Changing a nanobody's loops against a fission yeast kinase

The target is the putative uridine kinase C227.14 of Schizosaccharomyces pombe: MALQVDAPDVSSYDELYNRAVELLKHQQRVLIGLAGGPGSGKSTLCAILAKAWNERFGSEIVKIIPMDGFHYSLEELDRFDNPEKARALRGAEWTFDADLFYSLVRLMKKITDRELYAPSFDHAIGDPVVDDICVEPKNRILIFEGNYLLLNKPPWSDACKLYDIKAYLPVEHSVARARVAHRHLVSGLCATEEEAIERTDRNDMINLTFVEKNMVTPDIVLQQLRLKTVKTSSL

The starting binder is a 117-residue nanobody: QWQLVESGGGLVQAGGSLRLSCTASGFTFSRYYMGWYRQTAGNEREWVAFITWGGKTTYADSVKGRFTISRDNAKNTVYLQMNSLKPEDTAVYYCAKIYESGSFDYWGQGTPVTVSS

Co-folded model of the target and the binder:
Amino acid sequence: MALQVDAPDVSSYDELYNRAVELLKHQQRVLIGLAGGPGSGKSTLCAILAKAWNERFGSEIVKIIPMDGFHYSLEELDRFDNPEKARALRGAEWTFDADLFYSLVRLMKKITDRELYAPSFDHAIGDPVVDDICVEPKNRILIFEGNYLLLNKPPWSDACKLYDIKAYLPVEHSVARARVAHRHLVSGLCATEEEAIERTDRNDMINLTFVEKNMVTPDIVLQQLRLKTVKTSSL
Amino acid sequence: QWQLVESGGGLVQAGGSLRLSCTASGFTFSRYYMGWYRQTAGNEREWVAFITWGGKTTYADSVKGRFTISRDNAKNTVYLQMNSLKPEDTAVYYCAKIYESGSFDYWGQGTPVTVSS
């Protein structure tokens, strides 16, 4: 059974693209801050958009920079006042190095004519990988994506002043809860469905609510992805 | 208060070498891109080299293959090894902490380099 995005109304995605392309007429680099809480599907959407836009341009004009690479490392969390709490609540806003993130956004906005690097996150080891993402001059559209990109709290809010376009991907809480719990189970983070749901409620759903209550106004609200099962009449 | 102090400049003949140093204090050195810039009289400062917090390096085309930027995080020091110097490398050289408060907010006195022909 193949899954496809149900996208009969892609006007918000086209709006995002058209705004970015218009800005490219006047500046070398366009920064997009694309926020969505846990379970919103922002990473999947960004990958789909980047692939489609790069194909339209015939080059890697889009580079995605996930906020995941800006997690404090497990070693750094172990130096917090309460390391057990820090590890248990990893994914909360305060478990990310927001100052480093803001510094990188400033750098990539300002310097467009040479290679720069951003950290990534290796899910197999559960930690950031320094200098893993290479941003080149040909990457004229940078999509930063993460939970807290539009958070109305310094330094996240200072980074918002640097994005050319602020985009938000909302999600219904019941959908987010189901998606995140499933991900915890499939990834092996949790052994049972009950454990996955409890972890989701204790951590991810709290983080989703925090984002929703404390964000700056986006320029574009994106339509949610709809995964549809391809059902054929031959079934 | 953070501070950057450049040293190692001087007079050298074309084809010669110099090693510049920049010692940092008052901030967590290892978490920042560090860079070298240079300036001739009456011109804007031009970028020479960057080094990331993880040690990856990037150079201006005019110095690539001749200059090497490096860092010693234990000594809070960034270096610029300048080889095969040319008269057009004559400038005042500045180091910079690139990421905080704007990359050009603070410049020390720099270290002058003169390359005679």

The site centers on a helical stretch of the target bearing Asp99, Leu100, Ser103, Leu104, Arg106, Leu107 and Lys110. Beside it lie strand residues Leu116 and Tyr117, loop residues including Asp97, Ile111, Arg114, Glu115 and Asp131, and Glu76 on another helix. Both chains are numbered sequentially, without an antibody scheme. Nothing here is measured in a lab: the structures and the verdict on each mutant are computed.

1. Y99P+E100Y+S101E changes three consecutive residues of the binder's CDR3 loop. The starting design cannot be placed reliably on the target, so their original contacts are unknown. Predicted affinity rises, and this mutant becomes the working design. Pro99 rests against target Ser103 and Arg106, Glu101 forms a salt bridge with that arginine, and Tyr100 grazes target Arg106 and Lys110. Proline may stiffen the loop while glutamate answers a positive patch, though their effects cannot be separated.

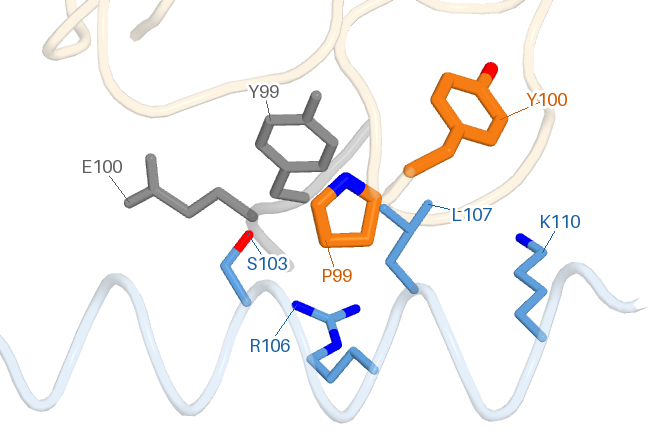
Y99P+E100Y beside target Ser103, Arg106, Leu107 and Lys110, with old side chains in gray, new ones in orange and target residues in blue. Dashes in these pictures mark polar contacts in a single prediction; only those that persist from model to model count as bonds in the text.

2. K97A+I98V+E101P+S103D+F104Y reworks more of CDR3. Beforehand, Ile98 brushes target Leu107 and Ile111, Glu101 pairs with target Arg106, and the other three make no lasting contact. The mutant is a slightly better predicted binder and is carried forward. Val98 and the unchanged Pro99 both settle against target Leu107, Pro101 and Asp103 only skim target Arg106, and Ala97 and Tyr104 stay out of contact. Closer hydrophobic packing may just outweigh the lost salt bridge.

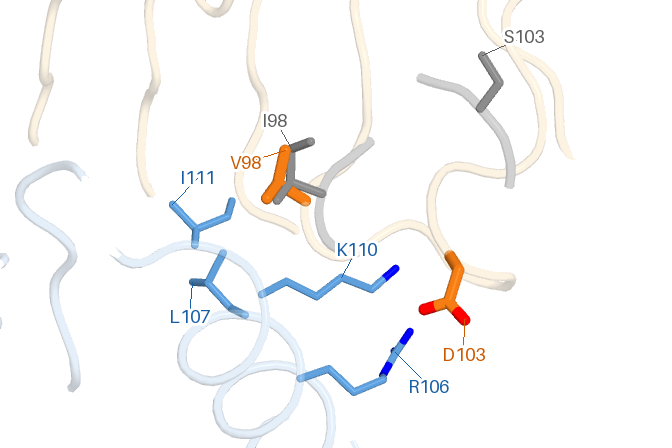
I98V+S103D with target Arg106, Leu107, Lys110 and Ile111.

3. P101E+D103E puts glutamate at two CDR3 positions that lightly touch target Arg106. The pair is computed to be probably unfavorable, so the working design stands. Glu101 grazes the arginine without recovering its earlier salt bridge, and Glu103 has no steady partner. Placing an acid near a basic residue does not ensure that they pair.

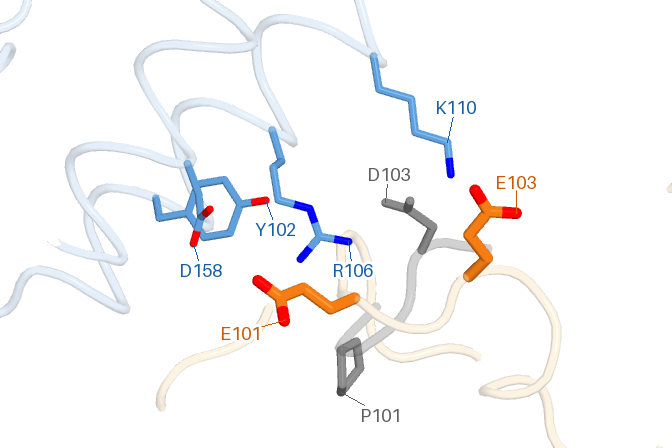
P101E+D103E with target Tyr102, Arg106, Lys110 and Asp158.

4. F50W+T58I+V98I+Y100E spans two loops. In CDR2, Phe50 lies against target Leu116 and Thr58 brushes target Arg114 and Glu115. In CDR3, Val98 meets target Leu107 and Tyr100 makes a backbone hydrogen bond to target Arg106. The result is expected to be a stronger binder, and all four changes are kept. Trp50 covers target Ile111, Arg114 and Leu116, Ile58 lies along target Glu115 and Tyr117, and Ile98 retains the leucine contact. Glu100 keeps the backbone bond and adds a salt bridge to target Lys110, while binder Arg31 gains a backbone hydrogen bond to target Ser103. Broader packing and the new charge pair are both plausible contributors.

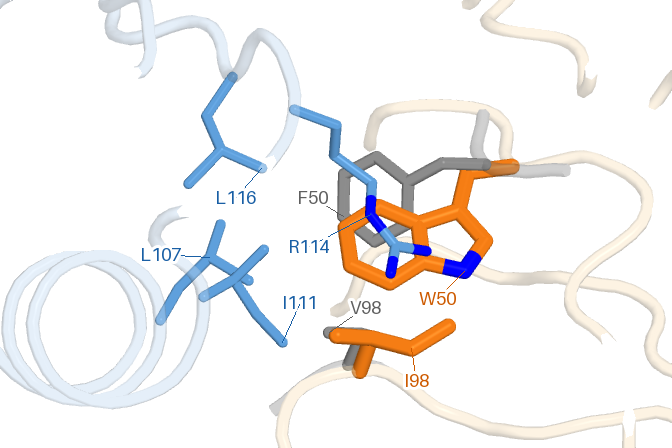
F50W+V98I with target Leu107, Ile111, Arg114 and Leu116.

5. Y32T+Y33L removes two aromatic rings from CDR1. Tyr32 only grazes target Ser103, whereas Tyr33 sits against target Leu107 and Leu116 and hydrogen bonds to the backbone of target Tyr117. Predicted affinity falls sharply, and the mutant is dropped. It no longer has a dependable placement on the target. Losing Tyr33 is the likelier cause, since leucine supplies neither its flat ring nor its hydroxyl, but the changes are not tested separately.

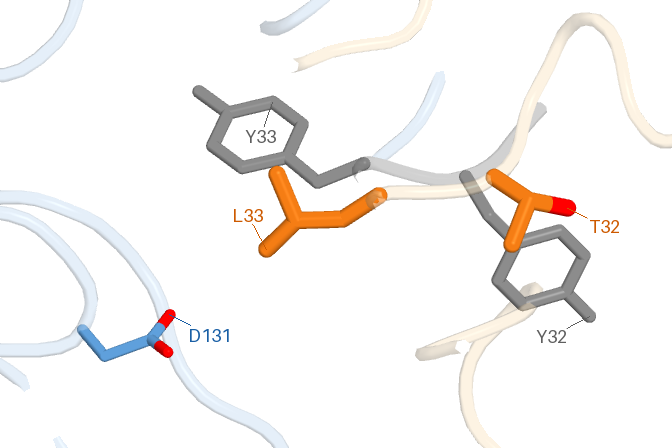
Y32T+Y33L near target Asp131, with the old binder laid onto the new pose.

6. T52H is a single change in CDR2, where Thr52 both touches and hydrogen bonds to target Asp131. It is predicted to be strongly deleterious and is not kept. The binder's position again becomes uncertain, leaving no new contacts to interpret. Threonine's small size and hydroxyl probably suit this spot beside a carboxylate, where a histidine ring may be too bulky to make the same bond.

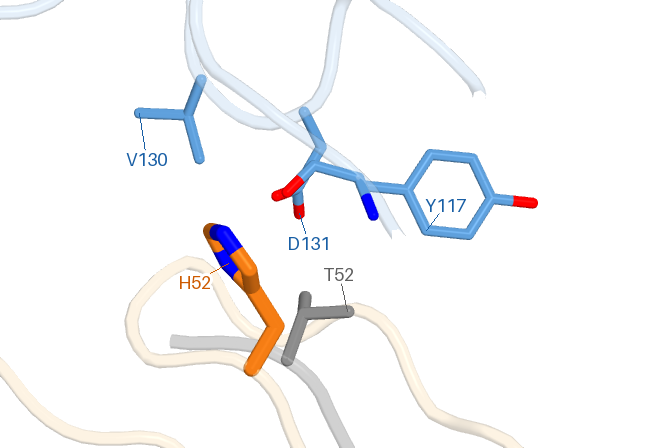
T52H with target Tyr117, Val130 and Asp131.

7. W50F+D103E restores the original phenylalanine in CDR2 and lengthens an acid in CDR3. Trp50 contacts target Ile111, Arg114 and Leu116, while Asp103 has no steady partner at this stage. Predicted affinity rises greatly, giving a new working design. Phe50 reaches the same three residues, and Glu103 remains unpaired. Binder Arg31 loses its contacts with target Asp99 and Ser103, and Pro99 leaves target Leu107. The smaller ring may fit more comfortably, but the contacts do not explain so large a gain.

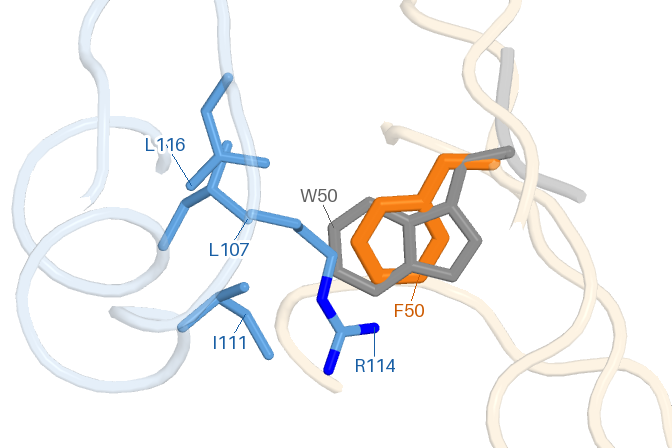
W50F with target Leu107, Ile111, Arg114 and Leu116.

8. S30R+A97T+E103D alters one CDR1 and two CDR3 residues, none in lasting contact with the target. This is a poorer predicted binder and is set aside. Arg30 forms salt bridges with target Glu76 and Asp97, while Thr97 and Asp103 find no partner. Packing shifts elsewhere: among other differences, Phe50 leaves target Leu116 and Ile58 trades target Tyr117 for Arg114. The CDR3 changes may disturb the fit indirectly, outweighing the new charge pairs.

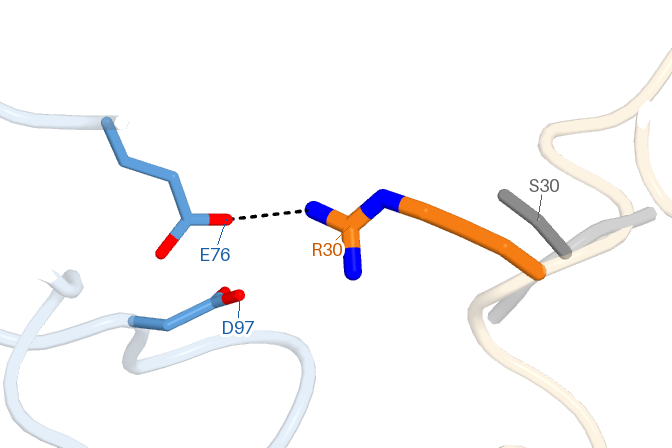
S30R with target Glu76 and Asp97.

9. S30R+I58Q changes the non-contacting Ser30 along with Ile58, which lies against target Glu115 and Tyr117. The combination is computed to be unfavorable, and the working design is unchanged. This time Arg30 merely brushes target Glu76. Gln58 contacts target Arg114 and Glu115 and hydrogen bonds to the latter's backbone, but it gives up the tyrosine. The salt bridge from Glu100 to target Lys110 also disappears, as does some packing by binder Phe50 and Thr52. The new hydrogen bond apparently cannot repay those losses.

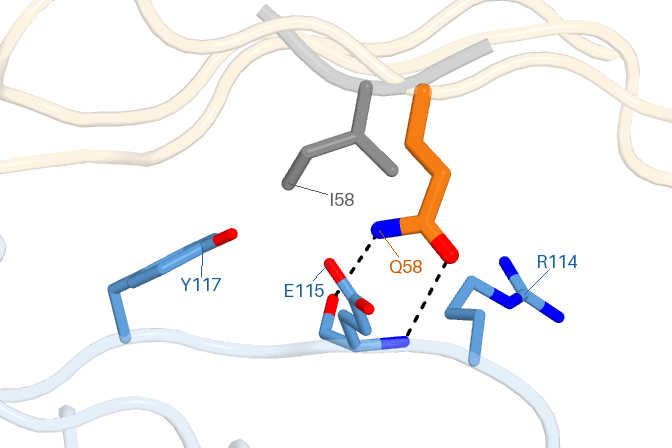
I58Q with target Arg114, Glu115 and Tyr117.

10. W53F+Y104F trims two aromatics. Trp53 in CDR2 rests on target Leu100 and Leu104, while Tyr104 in CDR3 makes no steady contact. The pair is predicted to be about neutral and is not adopted. Phe53 covers the same leucines, and Phe104 stays off the target. Binder Arg31 regains target Asp99 and Ser103, and Pro99 regains target Leu107, but Thr52 loses its packing with target Asp131. A single ring seems sufficient for this leucine patch.

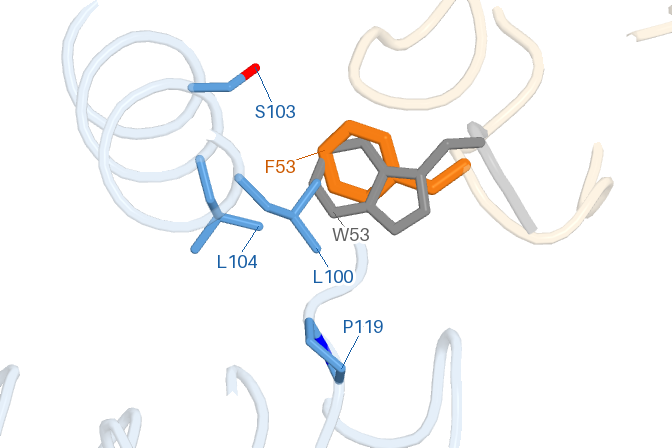
W53F with target Leu100, Ser103, Leu104 and Pro119.

11. G102T+E103G moves a glycine one step along CDR3. Gly102 skims target Arg106, and Glu103 has no lasting contact. Predicted affinity is essentially unchanged, so the working design stays. Thr102 is now out of contact and Gly103 takes over the light touch on the arginine, which suggests that this stretch contributes little directly.

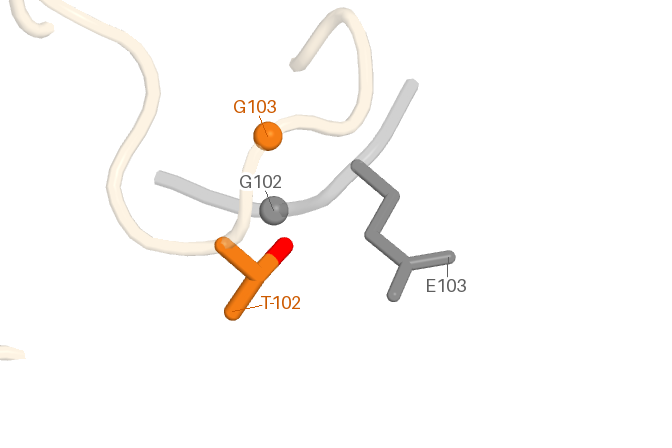
G102T+E103G, with no target residue close enough to be drawn.

12. S30R+W53F combines two changes seen earlier. Ser30 has no target partner, and Trp53 lies on target Leu100 and Leu104. Together they are predicted to be beneficial, and both enter the working design. Arg30 bridges to target Glu76 and Asp97, and Phe53 holds both leucines. Binder Arg31 gains packing and a salt bridge with target Asp99, plus a backbone hydrogen bond to target Ser103. Neither change gave a gain in its earlier company, so perhaps the smaller ring helps both arginines reach the acidic patch. Alternatively, the earlier companion changes may have masked a benefit.

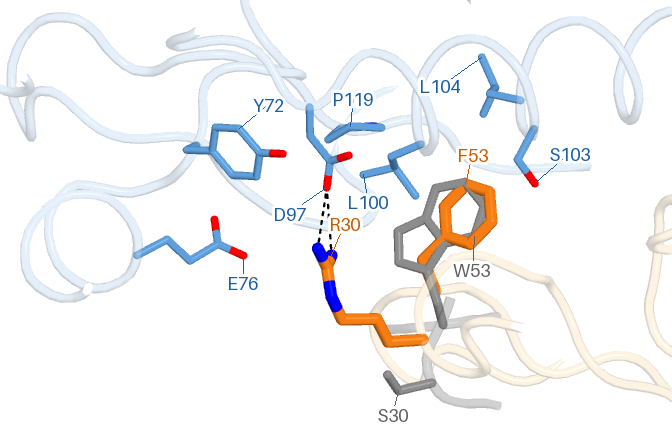
S30R+W53F with target Tyr72, Glu76, Asp97, Leu100 and Leu104.

13. I58H+E103D+Y106H replaces the isoleucine that lies along target Glu115 and Tyr117, plus two CDR3 residues without steady contacts. The mutant is expected to be a weaker binder and is discarded. His58 keeps only the glutamate contact, and Asp103 and His106 remain unengaged. New hydrogen bonds reach target Arg106 and Asp131, but binder Phe50 and Thr52 lose packing. As with glutamine, a more polar residue at position 58 lets go of target Tyr117, which may account for part of the decline.

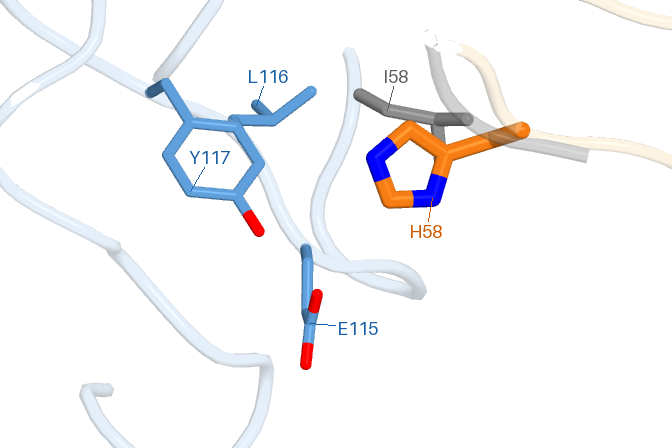
I58H with target Glu115, Leu116 and Tyr117.

14. Y33W+F53L+E103D touches all three loops. Tyr33 contacts target Leu107 and Leu116 and bonds to the backbone of target Tyr117, Phe53 covers target Leu100 and Leu104, and Glu103 is free. This is a far poorer predicted binder and is not retained. Trp33 lies against all three of tyrosine's partners but lacks the hydrogen bond. Leu53 only grazes target Leu100, Val130 and Asp131, and Asp103 skims target Tyr102 and Arg106. The binder's Arg30 and Arg31 lose salt bridges to target Asp97 and Asp99, respectively. The missing hydroxyl and looser cover of the leucine patch could both contribute.

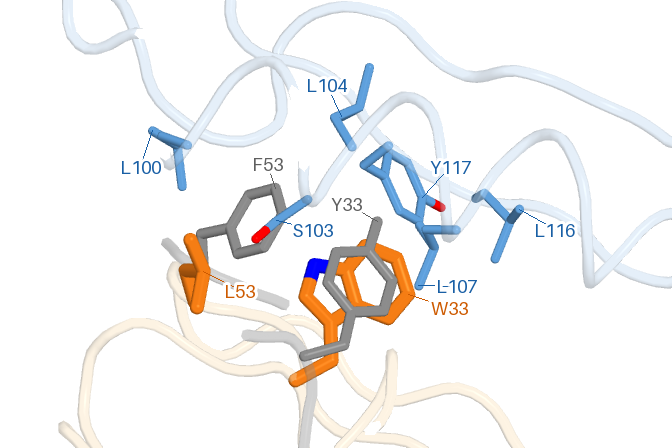
Y33W+F53L with target Leu100, Leu104, Leu107, Leu116 and Tyr117.

15. T28E+F53W+E103D changes Phe53, on target Leu100 and Leu104, and the non-contacting Thr28 in CDR1 and Glu103 in CDR3. Predicted affinity falls, so none of the three is kept. Trp53 still meets both leucines, Glu28 finds no partner, and Asp103 brushes target Tyr102 and Arg106. The same two arginine salt bridges vanish. That fits the idea that phenylalanine helps CDR1 reach the acidic patch, although a new negative charge near the arginines could also interfere.

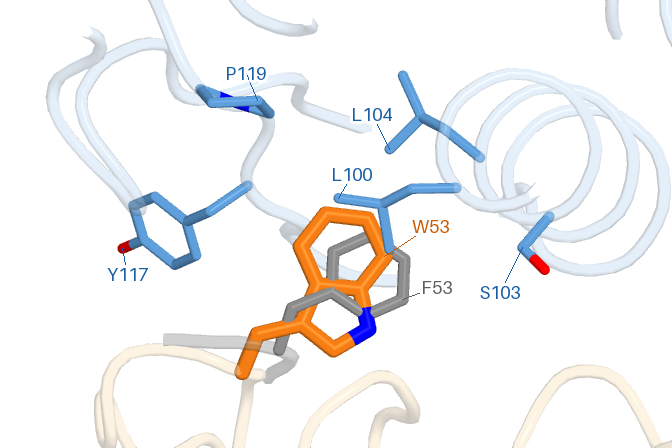
F53W with target Leu100, Ser103, Leu104, Tyr117 and Pro119.

16. F53M+P99F replaces two packing residues: Phe53, on target Leu100 and Leu104, and Pro99, against target Ser103, Arg106 and Leu107. The pair is computed to be highly unfavorable and is dropped. Met53 leaves the leucines for target Pro119 and Val130, and Phe99 retains only the serine. Binder Arg30 and Arg31 again lose salt bridges, and Arg30 ends up near the like-charged target Arg79. A flexible chain in place of a ring, and a bulky ring in place of compact proline, probably shift the binder on the helix.

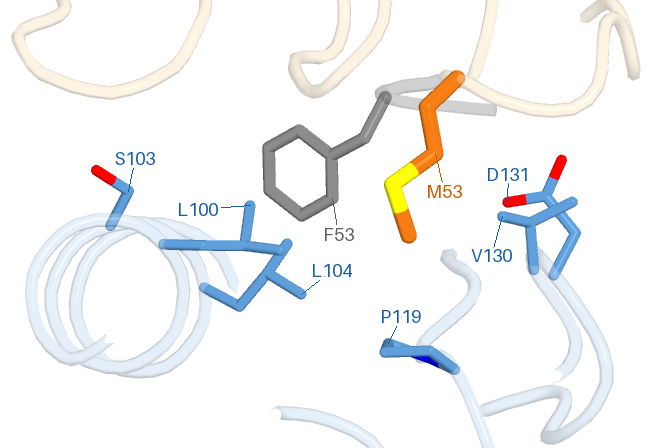
F53M with target Leu100, Leu104, Pro119 and Val130.

17. F53W+A96V+E103D enlarges the ring on target Leu100 and Leu104 and changes two CDR3 residues that lack steady contacts. The mutant is expected to be a much weaker binder, and the working design stands. Trp53 keeps both leucines, while Val96 and Asp103 stay out of contact. However, binder Phe50, Ile98 and Pro99 lose their packing with target Leu116, Ile111 and Leu107, respectively. Since mutant 15 shares the other two changes and suffers less, a branched valine at the base of CDR3 may be distorting the loop.

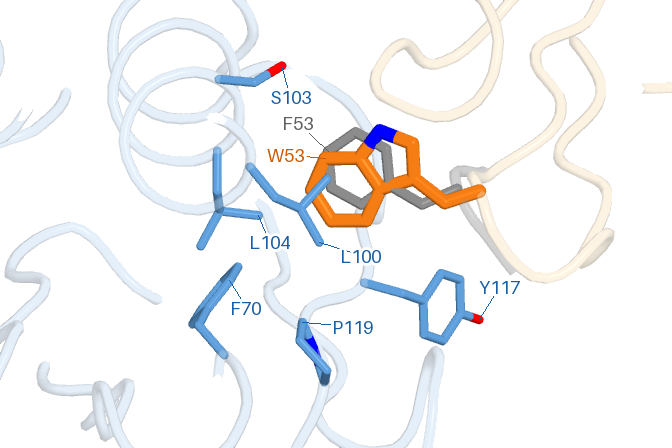
F53W with target Phe70, Leu100, Leu104 and Tyr117.

The best design overall is mutant 12, a far better predicted binder than the start, with a confidently modelled interface. Its net changes are S30R+W53F+T58I+K97A+Y99P+S101P+S103E+F104Y.

Its sequence is: QWQLVESGGGLVQAGGSLRLSCTASGFTFRRYYMGWYRQTAGNEREWVAFITFGGKTIYADSVKGRFTISRDNAKNTVYLQMNSLKPEDTAVYYCAAIPEPGEYDYWGQGTPVTVSS

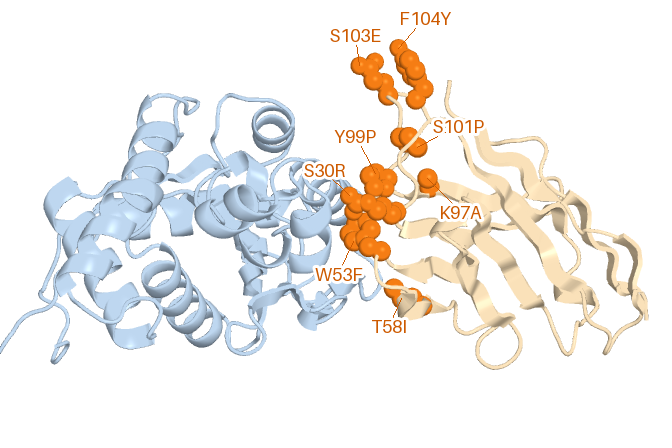
The whole final complex, with the target in pale blue, the binder in pale orange and side chains that differ from the start as orange spheres.

On this target, the predictions favor a hydrophobic center flanked by complementary charges. In the center, binder Tyr33 offers a ring to target Leu107 and Leu116 and a hydrogen bond to the strand backbone. Phenylalanine suits binder position 50, over target Ile111, Arg114 and Leu116, and position 53, over target Leu100 and Leu104. The binder's nonpolar Ile58 covers target Tyr117, its Ile98 and compact Pro99 meet target Leu107, and its small, polar Thr52 bonds to target Asp131. On the flanks, binder Arg30 and Arg31 face the target's acidic Glu76, Asp97 and Asp99, while binder Glu100 pairs with target Arg106 and Lys110.

The predictions most clearly disfavor histidine at binder position 52, the only change tested alone. Combined changes also argue against replacing the binder's Tyr33 or Pro99, removing the ring at 53, making 58 polar, or using tryptophan at 50 or 53 where phenylalanine reaches the same partners. Even binder positions with little or no contact deserve care: mutants with branched residues at 96 or 97 are poorer predicted binders, as is every mutant carrying E103D.